Q: What is the target?

A: It is ketohydroxyglutarate aldolase from Pseudonocardiaceae. The site is mostly strands and their adjoining loops.

Q: Here is the target sequence: MDRAADRKVVVLISEPALHDVEDVVSRLKQAGMAVDAVQAVLGTVTGSAPADVVAGLRAVPGVLDVELQRDLGTR

And here is the starting 70-residue minibinder: EDIEFLELLSDEEFLKFLEAIIKAKKKGSPEAEYLYSLAKEYLERRLEQNPDDKWARVVLRRLEKIFKEQ

Backbone model:
């Protein structure tokens, strides 16, 4: 059963939201992301999410973009 | 070569490495500038292979700004 085709992702926090990183992280968790680490100085959040959740993460306020980590063959 | 170990890191591990470099820069570590040059080269190679790599572009720009301001 592959209900969790979990994808390792990196979330980019938008420049205006860099002083609200904790709020963005909380919203990401509530949207279904399993957060592994927060790199607040760089404005990135790393973790995993089911593939069908990833699109919803992009709709979270304060998110600039969500990208899959290098397991897509781009390194 | 030192850049080879960066190619083995996951994106999360690489970002943690960048945080460590920034902290080392603040402490005046002489190696911080060399390690920054390696990280910058890695990100630039990533952008050469895929110019639309927004993650690498944004991270490189933020890293450069941090090092210039310190």

How do they meet?

A: The binder's second and fourth helices supply most contacts. All structures and binding outcomes here are computed, with nothing measured experimentally.

Q: The first trial makes binder mutations F14A, K16N and W55L. In helix 2, Phe14 has no lasting contact and Lys16 grazes target Ala37. In helix 4, Trp55 rests on target Leu12 and Glu67, with a backbone hydrogen bond to the latter. What happens to the interaction?

A: It is predicted to tighten, so this becomes the parent, the design that mutations build on. Asn16 hydrogen-bonds to target Gln39, Leu55 sits against target Val10 and Leu12, and binder Glu19 gains bonds to the target backbone. Leucine may suit that nonpolar patch, but no mutation earns the credit alone.

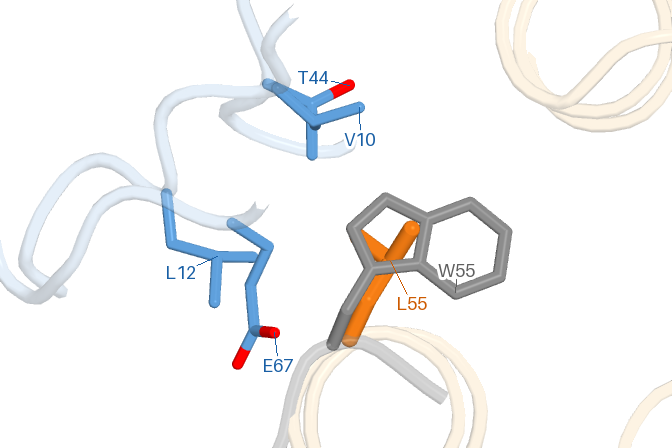
W55L beside target Val10, Leu12 and Glu67, with the old side chain gray, the new one orange and target residues blue. These views use one predicted model apiece and draw its polar contacts as dashes; the text counts only contacts that most of the models share.

Q: Lys65, in helix 4, has no stable target partner. How does K65R fare against the parent?

A: About equally in the predictions, so it is not kept. Arg65 forms a salt bridge with target Glu15, apparently adding little by itself.

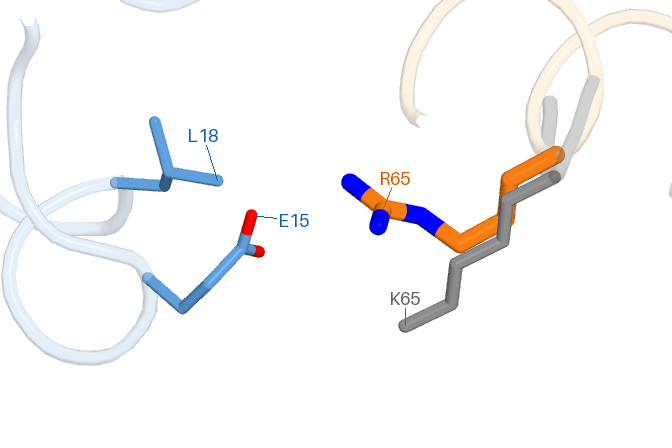
K65R beside target Glu15 and Leu18.

Q: In helix 2, Glu12 contacts target Ala37 and Thr46 near the like-charged Asp36, while Glu19 touches target Gln39 and bonds to the backbone from Ala40 to Leu42. What is the net effect of E12H with E19R?

A: None is predicted, and the parent stays. His12 keeps the Thr46 hydrogen bond, and Arg19 bonds to the backbone of target Val38 instead. Gains and losses may cancel.

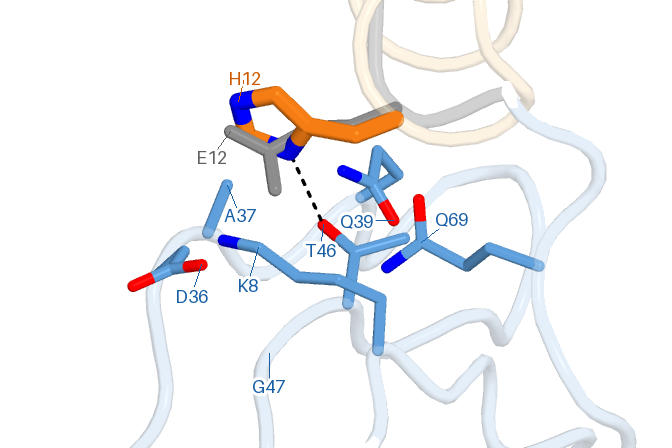
E12H beside target Asp36, Thr46 and Gln69.

Q: Leu55 lies against target Val10 and Leu12. Is binding tighter, looser or the same with L55F?

A: Looser, as modelled, so leucine stays. Phe55 touches Val10 but loses Leu12, suggesting that a branched side chain spans this pair better than a flat ring.

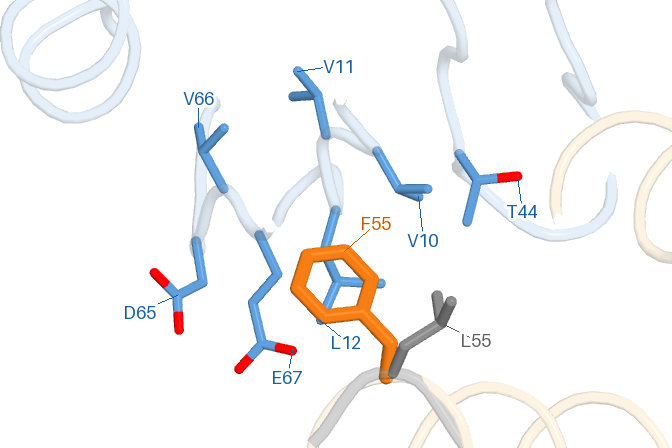
L55F beside target Val10, Leu12 and Glu67.

Q: Glu1, at the binder's tip, makes no persistent target contact. Does E1S raise binding?

A: It does in the prediction, and Ser1 joins the parent. It has no stable partner either, so contacts don't explain the gain.

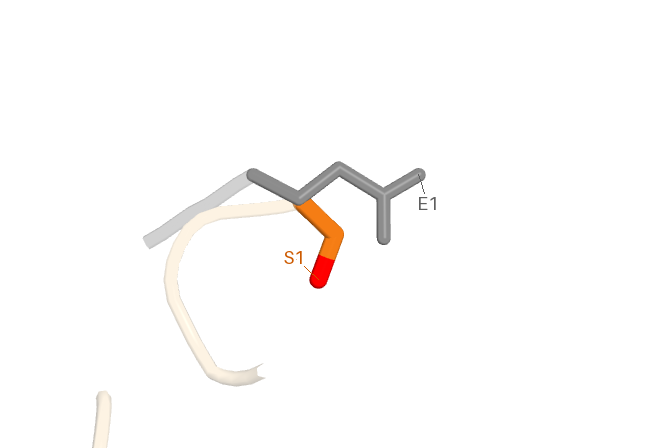
E1S, with no target residue near enough to draw.

Q: Glu12 bonds to target Lys8, Thr46 and Gln69. In helix 4, Val59 touches target Leu42, while Arg62 pairs with target Glu15, lies on Leu18 and bonds to the backbone of Ile13, Leu42 and Gly43. What do E12Y, V59M and R62L do to the interaction?

A: They loosen it greatly in the prediction and are dropped. Tyr12 rests on target Ala37 and Thr46, and Met59 and Leu62 on target Leu42. Losing the polar bonds probably hurts, though the blame can't be divided.

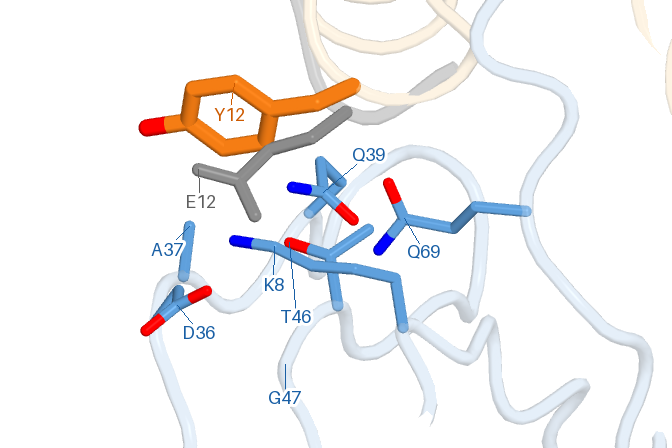
E12Y beside target Lys8, Ala37 and Thr46.

Q: Neither Ala14 nor Lys65 holds a target contact. How does A14V with K65R fare?

A: It is predicted to fare better, and both enter the parent. Arg65 pairs with target Glu15, while Val14 has no steady partner. Since K65R alone was neutral earlier, valine may help within the binder, or the two may act together.

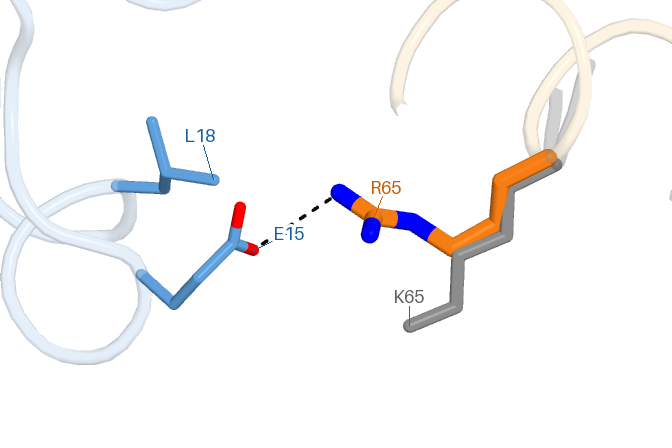
K65R with target Glu15 and Leu18.

Q: Glu19 bonds to the target backbone from Ala40 to Leu42. Lys54, in helix 4, touches target Leu12 and forms a salt bridge with Asp65. What is the net effect of E19Q and K54S?

A: No net change is predicted, so neither is kept. Of those backbone bonds, Gln19 retains only Ala40, and Ser54 hardly reaches the target. A new salt bridge from binder Asp53 to target Arg70 may compensate.

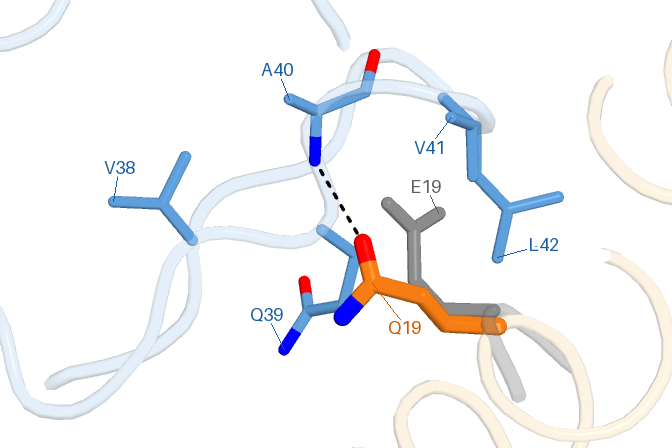
E19Q beside target Ala40, Val41 and Leu42.

Q: Asn16 bonds to target Gln39, and Lys26, further along helix 2, brushes target Val41. What is the verdict on N16K with K26A?

A: Computed binding is the same, and the parent stands. Lys16 only skims target Ala37, Ala26 has no partner, and binder Glu19 loses bonds to target Ala40 and Val41. Those bonds, and the one to Gln39, seem dispensable.

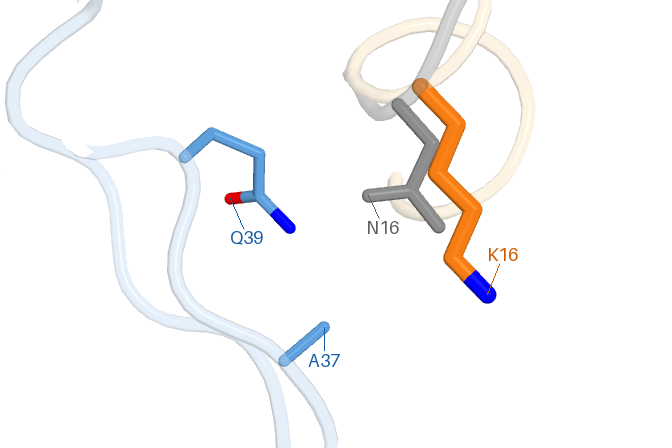
N16K beside target Ala37 and Gln39.

Q: Leu15, in helix 2, nestles among target Val10, Gln39, Leu42 and Thr44, and Lys54 pairs with target Asp65. Do L15Y and K54H raise binding?

A: They don't; they lower predicted binding and are discarded. Tyr15 loses Thr44, and His54 loses the salt bridge. The tyrosine may be too bulky, but either mutation could be responsible.

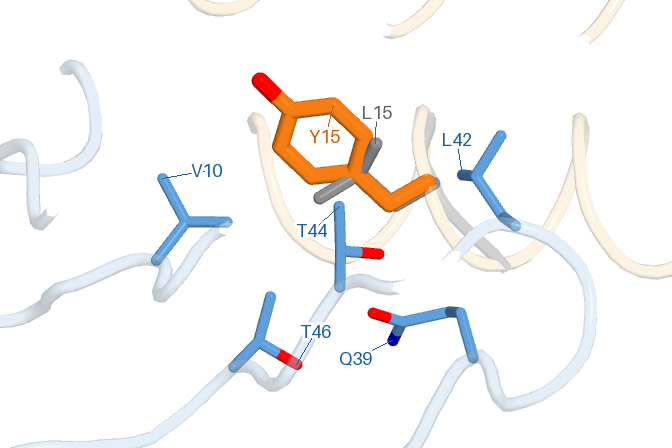
L15Y beside target Val10, Leu42 and Thr44.

Q: Arg62 engages target Glu15, Leu18 and the nearby backbone. What does R62D do to the interaction?

A: It sharply loosens the modelled interaction, so arginine stays. Asp62 merely grazes target Leu42. A short, negative side chain cannot donate those hydrogen bonds or pair with Glu15, which likely explains the loss.

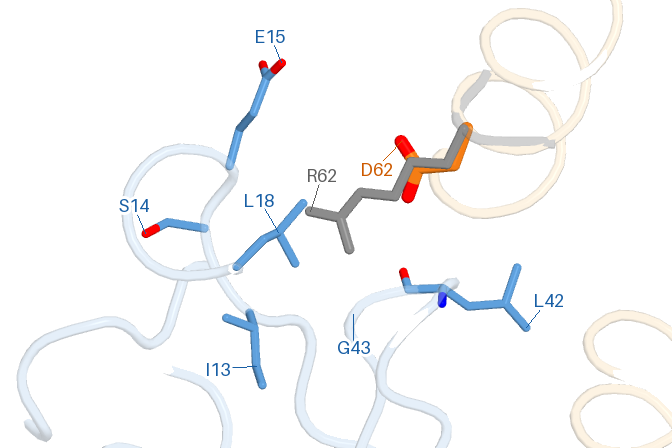
R62D beside target Ile13, Glu15, Leu42 and Gly43.

Q: Glu7, in helix 1, has no regular partner, Glu12 bonds to target Lys8, Thr46 and Gln69, and Glu19 to the target backbone. How do E7Y, E12N and E19M fare?

A: About equally, by prediction, leaving the parent unchanged. Tyr7 meets target Arg75, Asn12 keeps Thr46 and Gln69, and Met19 lies along target Gln39, Val41 and Leu42. New packing may offset the lost polar bonds.

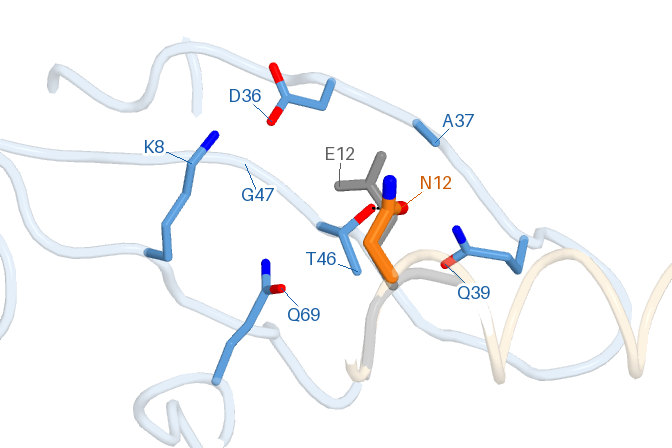
E12N beside target Lys8, Thr46 and Gln69.

Q: Leu15 touches target Val10, Gln39, Leu42 and Thr44. What is the net effect of L15N?

A: No net effect is expected, and leucine remains. Asn15 loses Val10 but hydrogen-bonds to Thr44, plausibly an even trade in a partly polar spot.

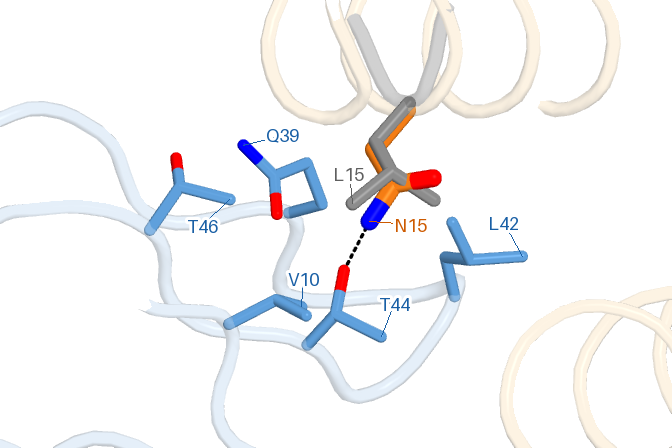
L15N beside target Val10, Gln39 and Thr44.

Q: Glu12 pairs with target Lys8 near Asp36, and Glu19 bonds to the target backbone. Are E12Q and E19Q together tighter, looser or the same?

A: The same, as computed, so neither is adopted. Gln12 keeps target Thr46 and Gln69, and Gln19 keeps the bond to target Ala40. Neutralizing position 12 removes both an attraction and a repulsion, which may balance.

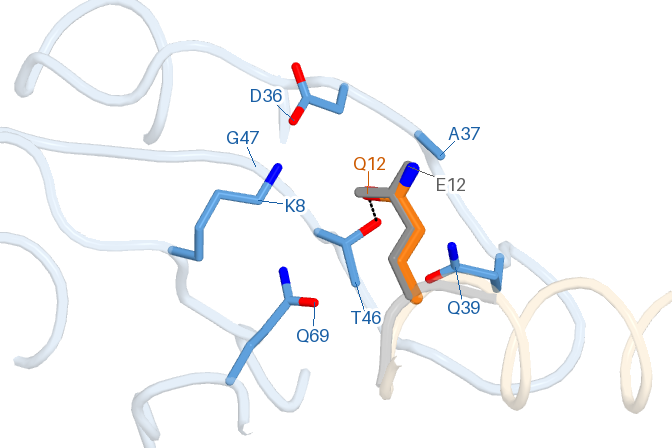
E12Q beside target Lys8, Asp36 and Thr46.

Q: Glu19 holds the target backbone, nearby Ile21 has no lasting contact, and Lys54 meets target Leu12 and Asp65. Do E19Q, I21V and K54R raise binding?

A: They don't; predicted binding is flat, and the parent stays. Gln19 again bonds to target Ala40, Val21 has no partner, and Arg54 reproduces lysine's contacts, probably because it is also long and positive.

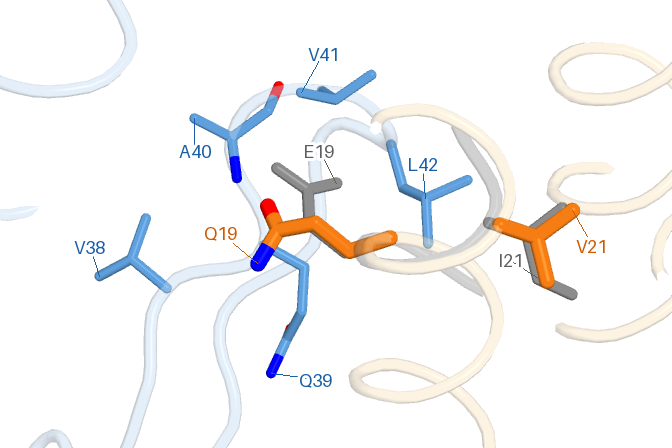
E19Q and I21V with target Gln39, Ala40 and Val41.

Q: Leu9, in a loop, has no stable contact in this parent. Asp11, in helix 2, touches target Gln69 and bonds to the backbone of Arg70, while Arg65 pairs with target Glu15. What do L9D, D11N and R65Y do to the interaction?

A: They are predicted to loosen it severely and are rejected. Asp9 and Tyr65 find no partner, Asn11 only brushes target Val10 and Gln69, and binder Glu12 loses its bonds to target Thr46 and Gln69. The start of helix 2 may be unseated, though no mutation is isolated.

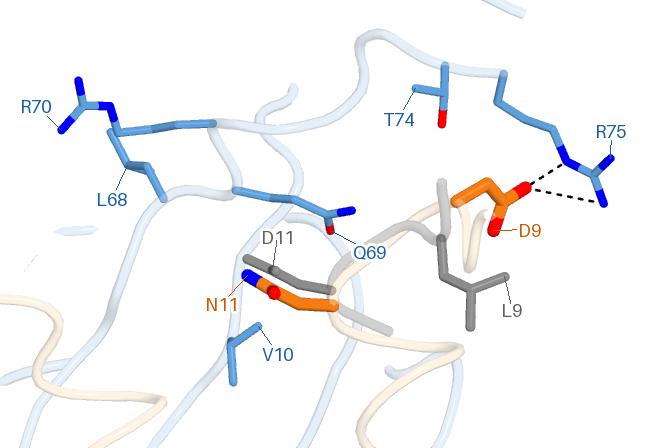
D11N and L9D with target Val10, Gln69 and Arg70.

Q: Arg62 bonds to target Glu15 and the backbone of Ile13, Leu42 and Gly43. How does R62F fare?

A: Far worse in the predictions, so it is dropped. Phe62 leans on target Val41 and Leu42, but nonpolar bulk apparently cannot replace arginine's bonds.

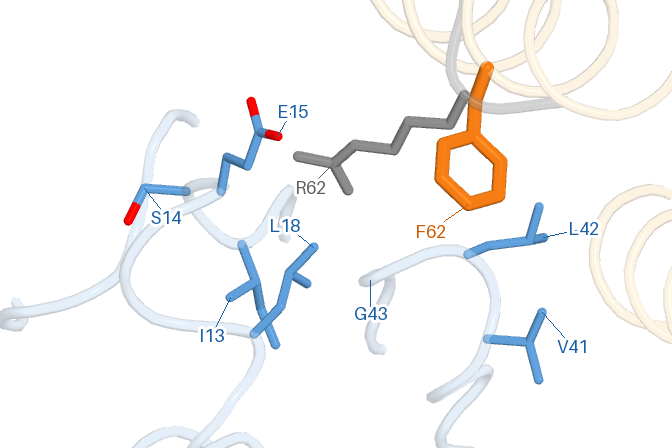
R62F beside target Glu15, Val41 and Leu42.

Q: Glu12 and Lys54 form salt bridges with target Lys8 and Asp65, respectively. What is the net effect of E12N with K54P?

A: A net loss in predicted binding, so the parent holds. Both bridges go; Asn12 keeps target Thr46 and Gln69, and Pro54 touches target Glu67. Asn12 and Ser54 were each tolerated in other combinations, so proline may be disturbing helix 4.

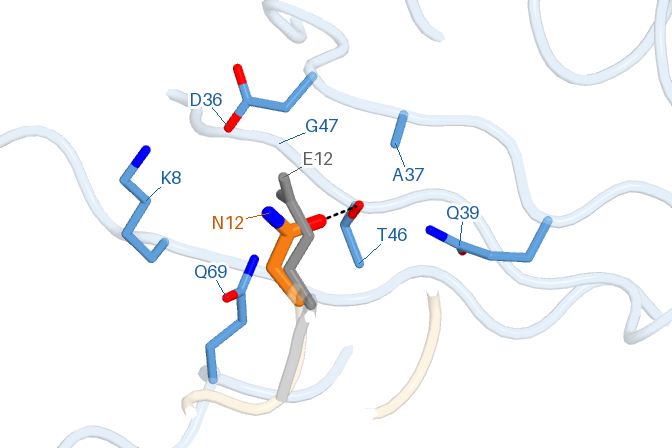
E12N with target Lys8, Asp36 and Thr46.

Q: Which design is best overall?

A: The one carrying E1S, F14V, K16N, W55L and K65R. It is predicted to bind far better than the start, with a confidently modelled interface.

Its sequence is: SDIEFLELLSDEEVLNFLEAIIKAKKKGSPEAEYLYSLAKEYLERRLEQNPDDKLARVVLRRLERIFKEQ

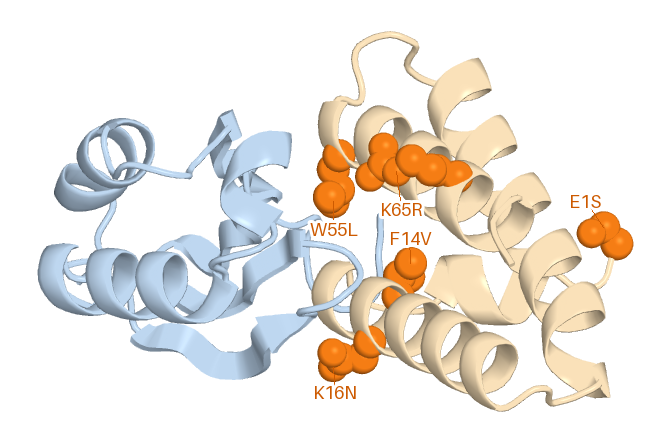
The final complex, target pale blue and binder pale orange, with side chains that differ from the start as orange spheres.

Q: What does this target want from a binder?

A: The predictions most clearly favor arginine at binder position 62, bonding to target Glu15 and the backbone, and leucine at 55, spanning target Val10 and Leu12. Less directly, they favor Asp11 against target Arg70, and a polar residue at 12 that bonds to target Thr46. Ser1 helps, as does Val14 with Arg65, for unclear reasons.

Binder position 15 accepts leucine or asparagine, 19 tolerates varied side chains, and 54 takes lysine, arginine or serine in the combinations tried. The predictions argue against acidic or nonpolar residues at 62 and phenylalanine at 55. On the weaker evidence of combined mutations, they also disfavor tyrosine at 12 or 15, histidine or proline at 54, and L9D, D11N and R65Y together.